# Fitting a helical minibinder to a bacterial Rieske domain

A surface that mixes hydrophobic side chains with charged loops poses two problems at once. A binder has to cover the nonpolar atoms closely, while leaving each nearby charge either a partner or access to water. The site considered here, on a bacterial Rieske domain-containing protein, was such a surface: a patch of isoleucine, alanine, proline, phenylalanine and leucine, with a lysine on one loop and an aspartate on another.

Target sequence: MLHMATWEKICSIADIPQGQRKSFPLGALDILVVSAGKHFYACSNECPVGGESLEDGDLQGHVMRCQAHSCRTDLSNGKCLSEADLEIAIFPLELRDGWIWVKA

Starting binder, 91 residues: PSAGERIQELLQELLDNGVSLREAGERVRAEITDEDDLFYLAMLIIARIAEAGGSEANDEMYKAIKEENFEAAWQLIEQFLAEHPEEFSSQ

Every structure and every effect on binding described below was computed, and none was measured.

Most of the starting interface came from the binder's third helix. Its Glu35 and Asp36 formed salt bridges with target Lys38, against which binder Phe39 also rested. Further along, binder Tyr40 lay on target Pro17 and Gln18, while binder Met43, Leu44, Ala47 and Ala50 met target Phe40, Ala14, Gly98 and Asp97, respectively. Helices 1 and 4 and a loop supplied the other contacts.

A script chose the substitutions, all of them in the binder. Each mutant was built from, and compared with, the best design so far, called the incumbent.

## Around the target's Leu95, Ala14 and Lys38

The first mutant changed tyrosine 62 to glutamine, in helix 4, and predicted binding was essentially unchanged. The tyrosine had leaned on target Leu95, whereas the glutamine hydrogen-bonded to that residue's backbone. Elsewhere, binder Ala47 gained a backbone hydrogen bond with target Gly98, binder Glu51 replaced Ala50 against target Asp97, and binder Leu44 lost target Ala14. The gains and losses may have cancelled, and the starting design remained the incumbent.

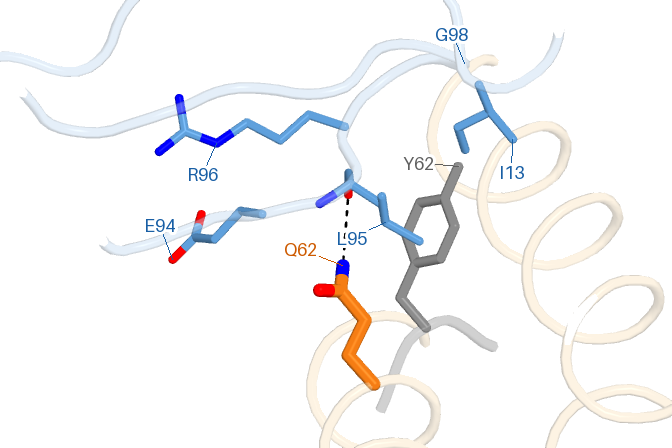
Tyrosine 62 to glutamine, with the old side chain in gray, the new one in orange and target residues, including Leu95, Arg96 and Gly98, in blue. Dashes in these pictures mark polar contacts in a single prediction; the text counts only contacts that most of the models share.

Changing glutamine 8 to isoleucine in helix 1, together with phenylalanine 39 to glutamate in helix 3, reduced predicted binding. The original residues had touched target Ala14 and Lys38, respectively, but the mutant could not be placed reliably on the target. Glutamate beside a lysine might look attractive, yet Lys38 already had two acidic partners, and a ring covering its hydrocarbon stem may have been worth more than a third. Either substitution could have been responsible.

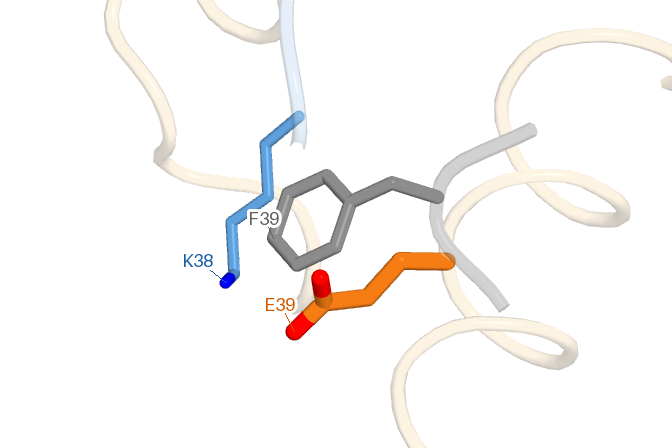
Phenylalanine 39 to glutamate beside target Lys38, with the mutant laid onto the earlier design's pose.

Predicted binding was also reduced by glutamate 35 to aspartate combined with leucine 44 to arginine, both in helix 3. No dependable model of the complex emerged, so only the old contacts offered clues. Aspartate has less reach than glutamate for a salt bridge to target Lys38, and arginine brought a charge to where leucine had covered the methyl group of target Ala14. The two possible costs could not be separated.

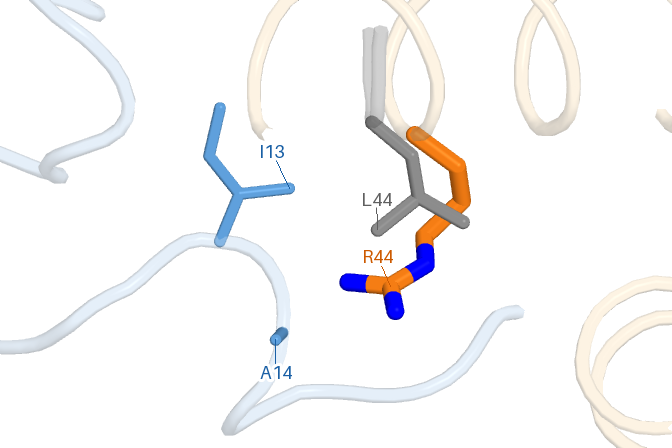
Leucine 44 to arginine, with target Ile13 and Ala14.

Another helix 3 pair, glutamate 35 to tryptophan and aspartate 37 to tryptophan, reduced predicted binding as well. Glu35 had paired with target Lys38, while Asp37 had only grazed target Gln18. The mutant's position on the target was uncertain. Losing the salt bridge was one plausible cause, and having to accommodate two bulky rings was another.

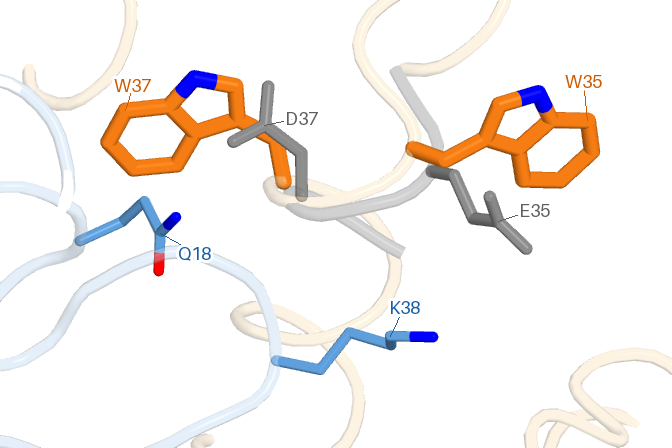
Glutamate 35 to tryptophan and aspartate 37 to tryptophan, with target Gln18 and Lys38.

## Beside the target's Phe40

With phenylalanine 39 changed to tryptophan, predicted binding stayed about the same. The larger ring still lay against target Lys38 and now reached His39 and Phe40 too. Binder Ser2 picked up target Gln20, while binder Glu68 lost its packing against Lys38. The position evidently had room for a bigger aromatic, but touching more residues brought no clear benefit, and the substitution was not kept.

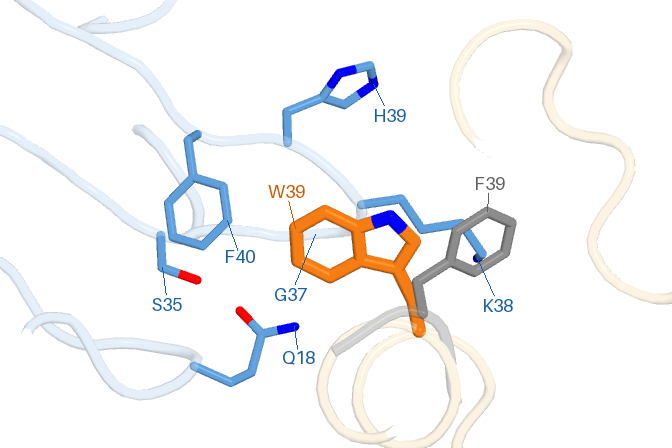
Phenylalanine 39 to tryptophan, with target residues including Lys38, His39 and Phe40.

One helical turn along, methionine 43 to tryptophan left predicted binding practically unchanged. Methionine had contacted target Phe40, and tryptophan spread across Ile13, Phe40 and Leu95. These hydrophobic partners suit an indole ring, so perhaps the cost of fitting it in offset the extra coverage. The incumbent kept its methionine.

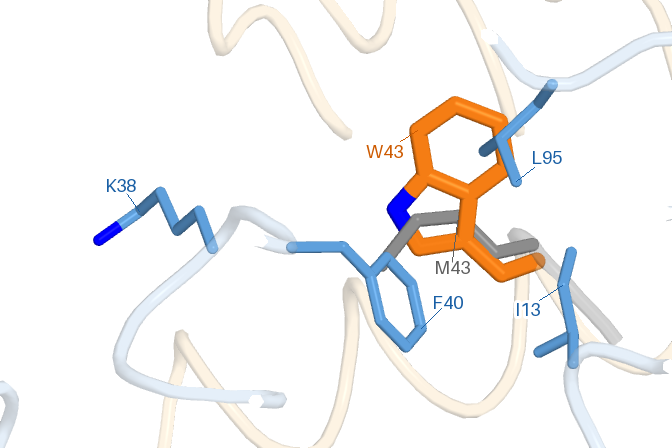
Methionine 43 to tryptophan, with target Ile13, Lys38, Phe40 and Leu95.

## Beyond the rim of the interface

Glutamine 75 to asparagine in helix 5, paired with glutamate 87 to lysine in a loop, improved predicted binding. Neither position had a consistent contact with the target before or after, so the contacts did not explain the gain. An effect on the binder's own fold or net charge was possible, though neither substitution could be credited alone. Both passed into the new incumbent.

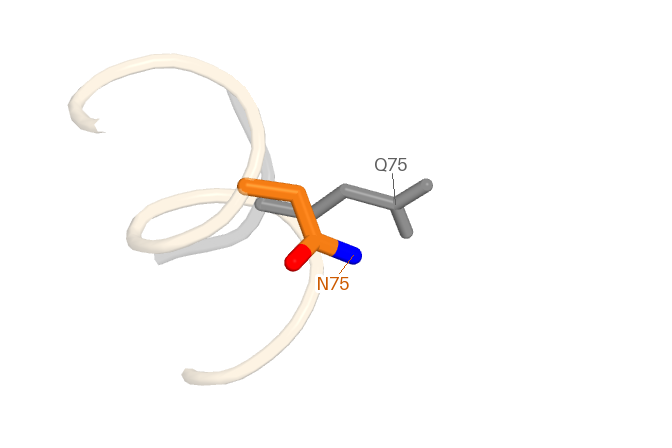
Glutamine 75 to asparagine, with no target residue near enough to be drawn.

## Along the face of binder helix 3

Changing tyrosine 40 to valine sharply reduced predicted binding. The tyrosine had covered target Pro17 and Gln18, and without it no convincing bound arrangement was found. Aromatic rings sit well against proline, whose ring hydrogens interact with their electron-rich faces. Short, branched valine probably could not replace that surface, and it is also less comfortable in a helix.

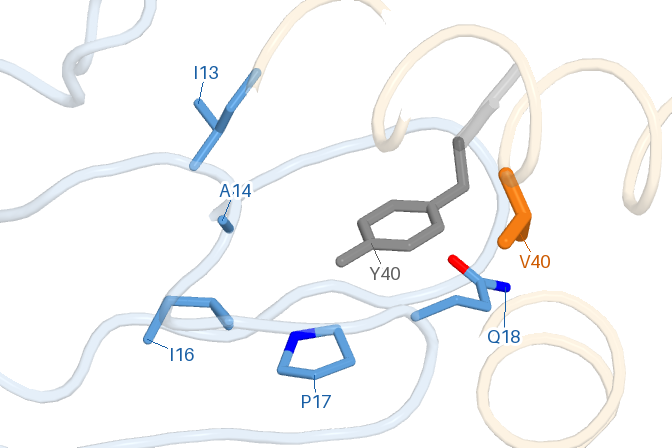
Tyrosine 40 to valine, with target residues including Ile16, Pro17 and Gln18.

Predicted binding improved when alanine 47 was changed to methionine. Alanine had touched only target Gly98, and methionine kept that contact while extending to Ala14. Its flexible, nonpolar chain likely filled space that a methyl group had left open. Met47 was carried forward.

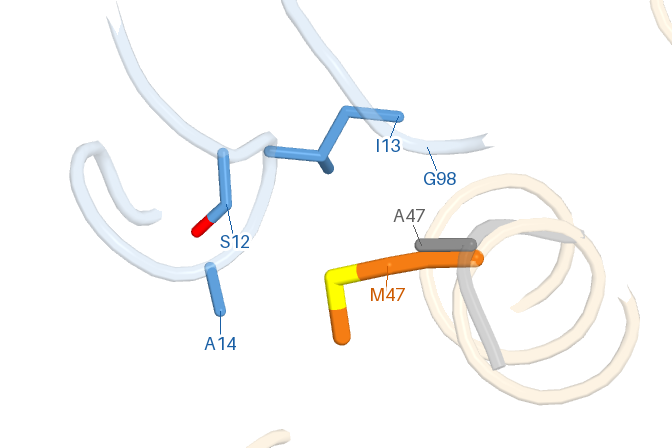
Alanine 47 to methionine, with target Ser12, Ile13, Ala14 and Gly98.

The next mutant, alanine 50 to threonine, had reduced predicted binding and was set aside. Both residues sat against target Asp97, so the contacts revealed little. Threonine gained no hydrogen bond to the target, and its branched side chain may have fitted the helix, or the space beside the target's loop, less well than alanine.

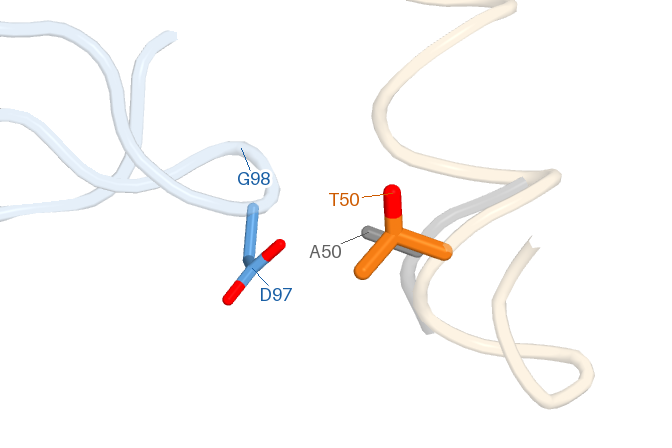
Alanine 50 to threonine beside target Asp97 and Gly98.

A large reduction in predicted binding followed the change of tyrosine 40 to methionine. The ring that had rested on target Pro17 and Gln18 was gone, and again the complex could not be modelled with confidence. Methionine is long, hydrophobic and at home in helices, so valine's shortness and branching were unlikely to be the whole story. The feature both replacements lacked was a broad, flat ring.

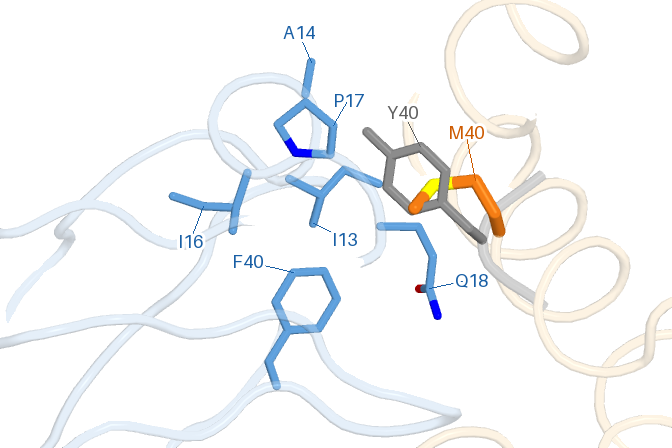
Tyrosine 40 to methionine, with target residues including Pro17, Gln18 and Phe40.

## Between the target's Asp97 and Pro17 loops

In helix 4, asparagine 58 to threonine improved predicted binding and joined the incumbent. Old and new residues alike only brushed target Asp97, but binder Tyr62, a turn away, gained a contact with target Arg96. The benefit may therefore have been indirect, through a small change in how helix 4 settled on the target.

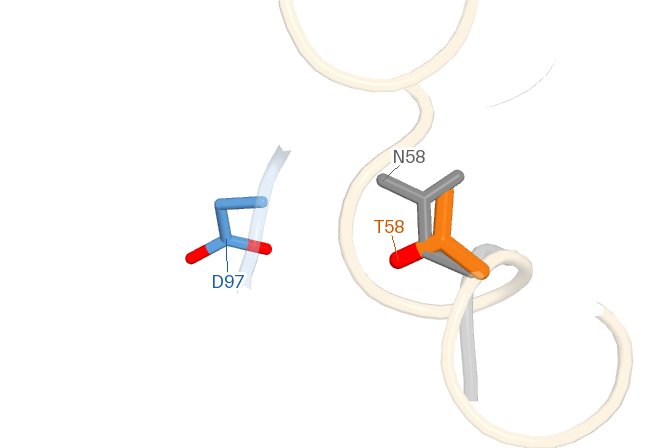
Asparagine 58 to threonine near target Asp97.

Changing methionine 43 to alanine also improved predicted binding. In the incumbent, the methionine by then touched target Ile13, Phe40 and Leu95, and alanine retained only Ile13. Binder Gln8 lost its packing on target Ala14 too, but binder Tyr40 now reached target Phe40. Removing bulk may have let that tyrosine seat itself better. Together with the neutral result for tryptophan, this suggested that position 43's own contacts counted for little. Ala43 was kept.

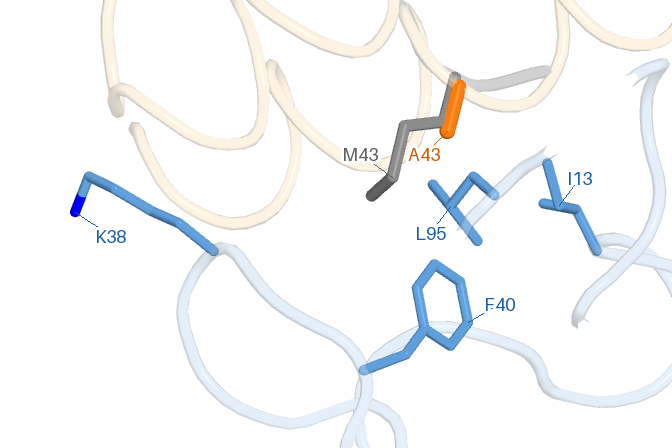
Methionine 43 to alanine, with target Ile13, Lys38, Phe40 and Leu95.

For alanine 50 to lysine, predicted binding was greatly reduced. Alanine had sat against target Asp97, which made a salt bridge seem plausible, yet the mutant had no reliable docked position. With threonine also disfavored, the simplest inference was that this spot offered little room, and that size mattered more than complementary charge.

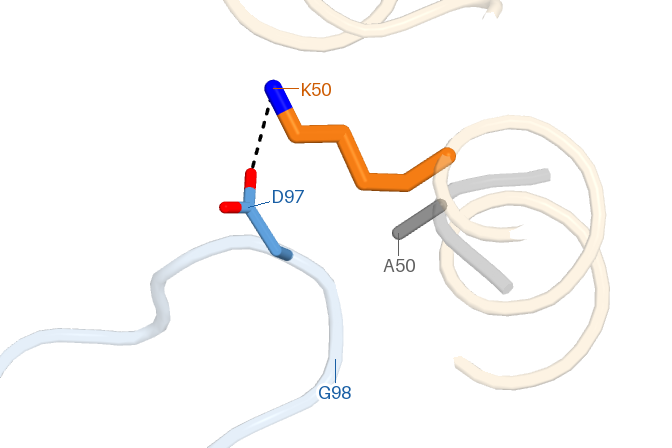
Alanine 50 to lysine beside target Asp97 and Gly98.

Tyrosine 40 to tryptophan made no appreciable difference to predicted binding. Tryptophan preserved the contacts with target Pro17, Gln18 and Phe40, and added both packing against Ile16 and a hydrogen bond to its backbone. Binder Gln8 also settled back against target Ala14. The result supported the idea that an aromatic ring was the important feature here, but the additions gave no clear advantage, and Tyr40 stayed.

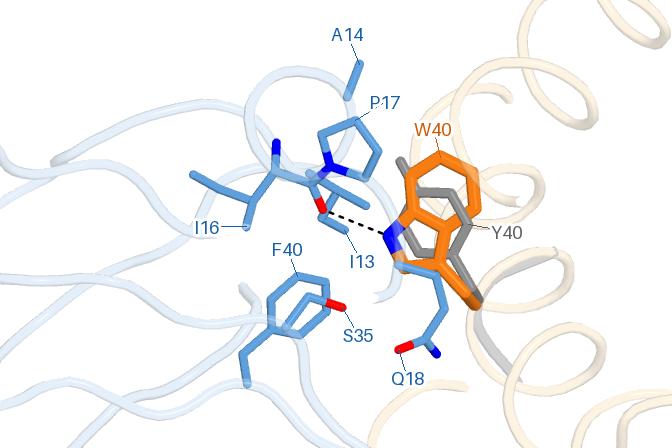
Tyrosine 40 to tryptophan, with target residues including Ile16, Pro17, Gln18 and Phe40.

Combining tyrosine 40 to isoleucine with leucine 44 to tyrosine strongly reduced predicted binding. Tyr40 had covered target Pro17, Gln18 and Phe40, and Leu44 had met target Ala14, but the mutant's placement was too uncertain to assign new contacts. The loss fitted the other nonaromatic replacements at position 40, and a ring one turn away did not rescue it. Tyr44 may also have carried a cost of its own.

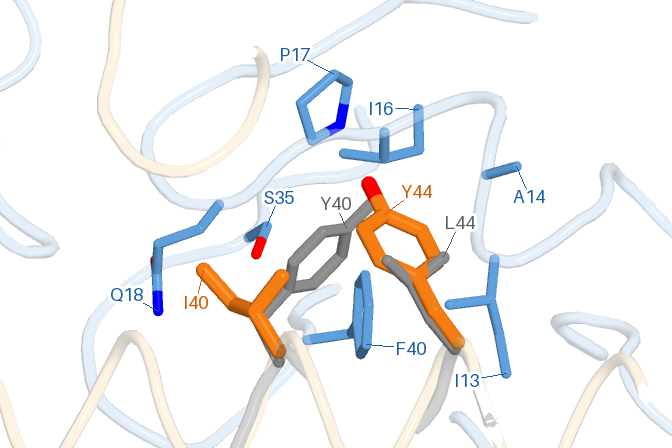
Tyrosine 40 to isoleucine and leucine 44 to tyrosine, laid onto the earlier design's pose, with target residues including Ala14, Pro17, Gln18 and Phe40.

## The interface as a whole

The best design carried five substitutions: methionine 43 to alanine, alanine 47 to methionine, asparagine 58 to threonine, glutamine 75 to asparagine and glutamate 87 to lysine. Its predicted binding was greatly improved over the start, and its interface was modelled with confidence.

Final binder: PSAGERIQELLQELLDNGVSLREAGERVRAEITDEDDLFYLAALIIMRIAEAGGSEATDEMYKAIKEENFEAAWNLIEQFLAEHPEKFSSQ

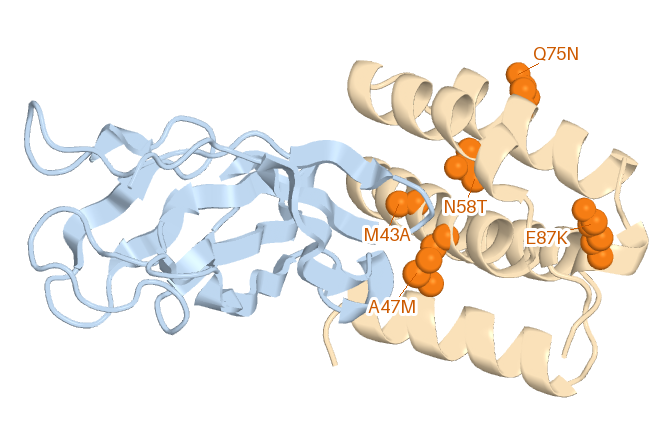
The whole final complex, with the target in pale blue, the binder in pale orange and the side chains that differ from the start as orange spheres.

Above all, the predictions favored an aromatic ring at binder position 40, lying against target Pro17, Gln18 and Phe40. Tyrosine and tryptophan served about equally. Along the same helix, they favored a particular pattern of sizes: alanine at 43 against target Ile13, a longer nonpolar methionine at 47 across target Ile13, Ala14 and Gly98, and alanine at 50 beside target Asp97.

The best design also kept binder Glu35, Asp36 and an aromatic residue at 39 around target Lys38, and binder Leu44 on target Ala14. Support for these was less direct, since the losses at 35, 39 and 44 came from double mutants and Asp36 was never varied. On helix 4, threonine was preferred to asparagine at 58, while position 62 accepted either tyrosine or glutamine beside target Leu95.

The predictions argued against replacing the ring at 40 with an aliphatic side chain, and against enlarging residue 50, even to offer an opposite charge. They also gave no reason to add bulk merely to touch more of the target: tryptophans at 39, 40 and 43 each widened the contact without improving predicted binding, whereas trimming residue 43 improved it.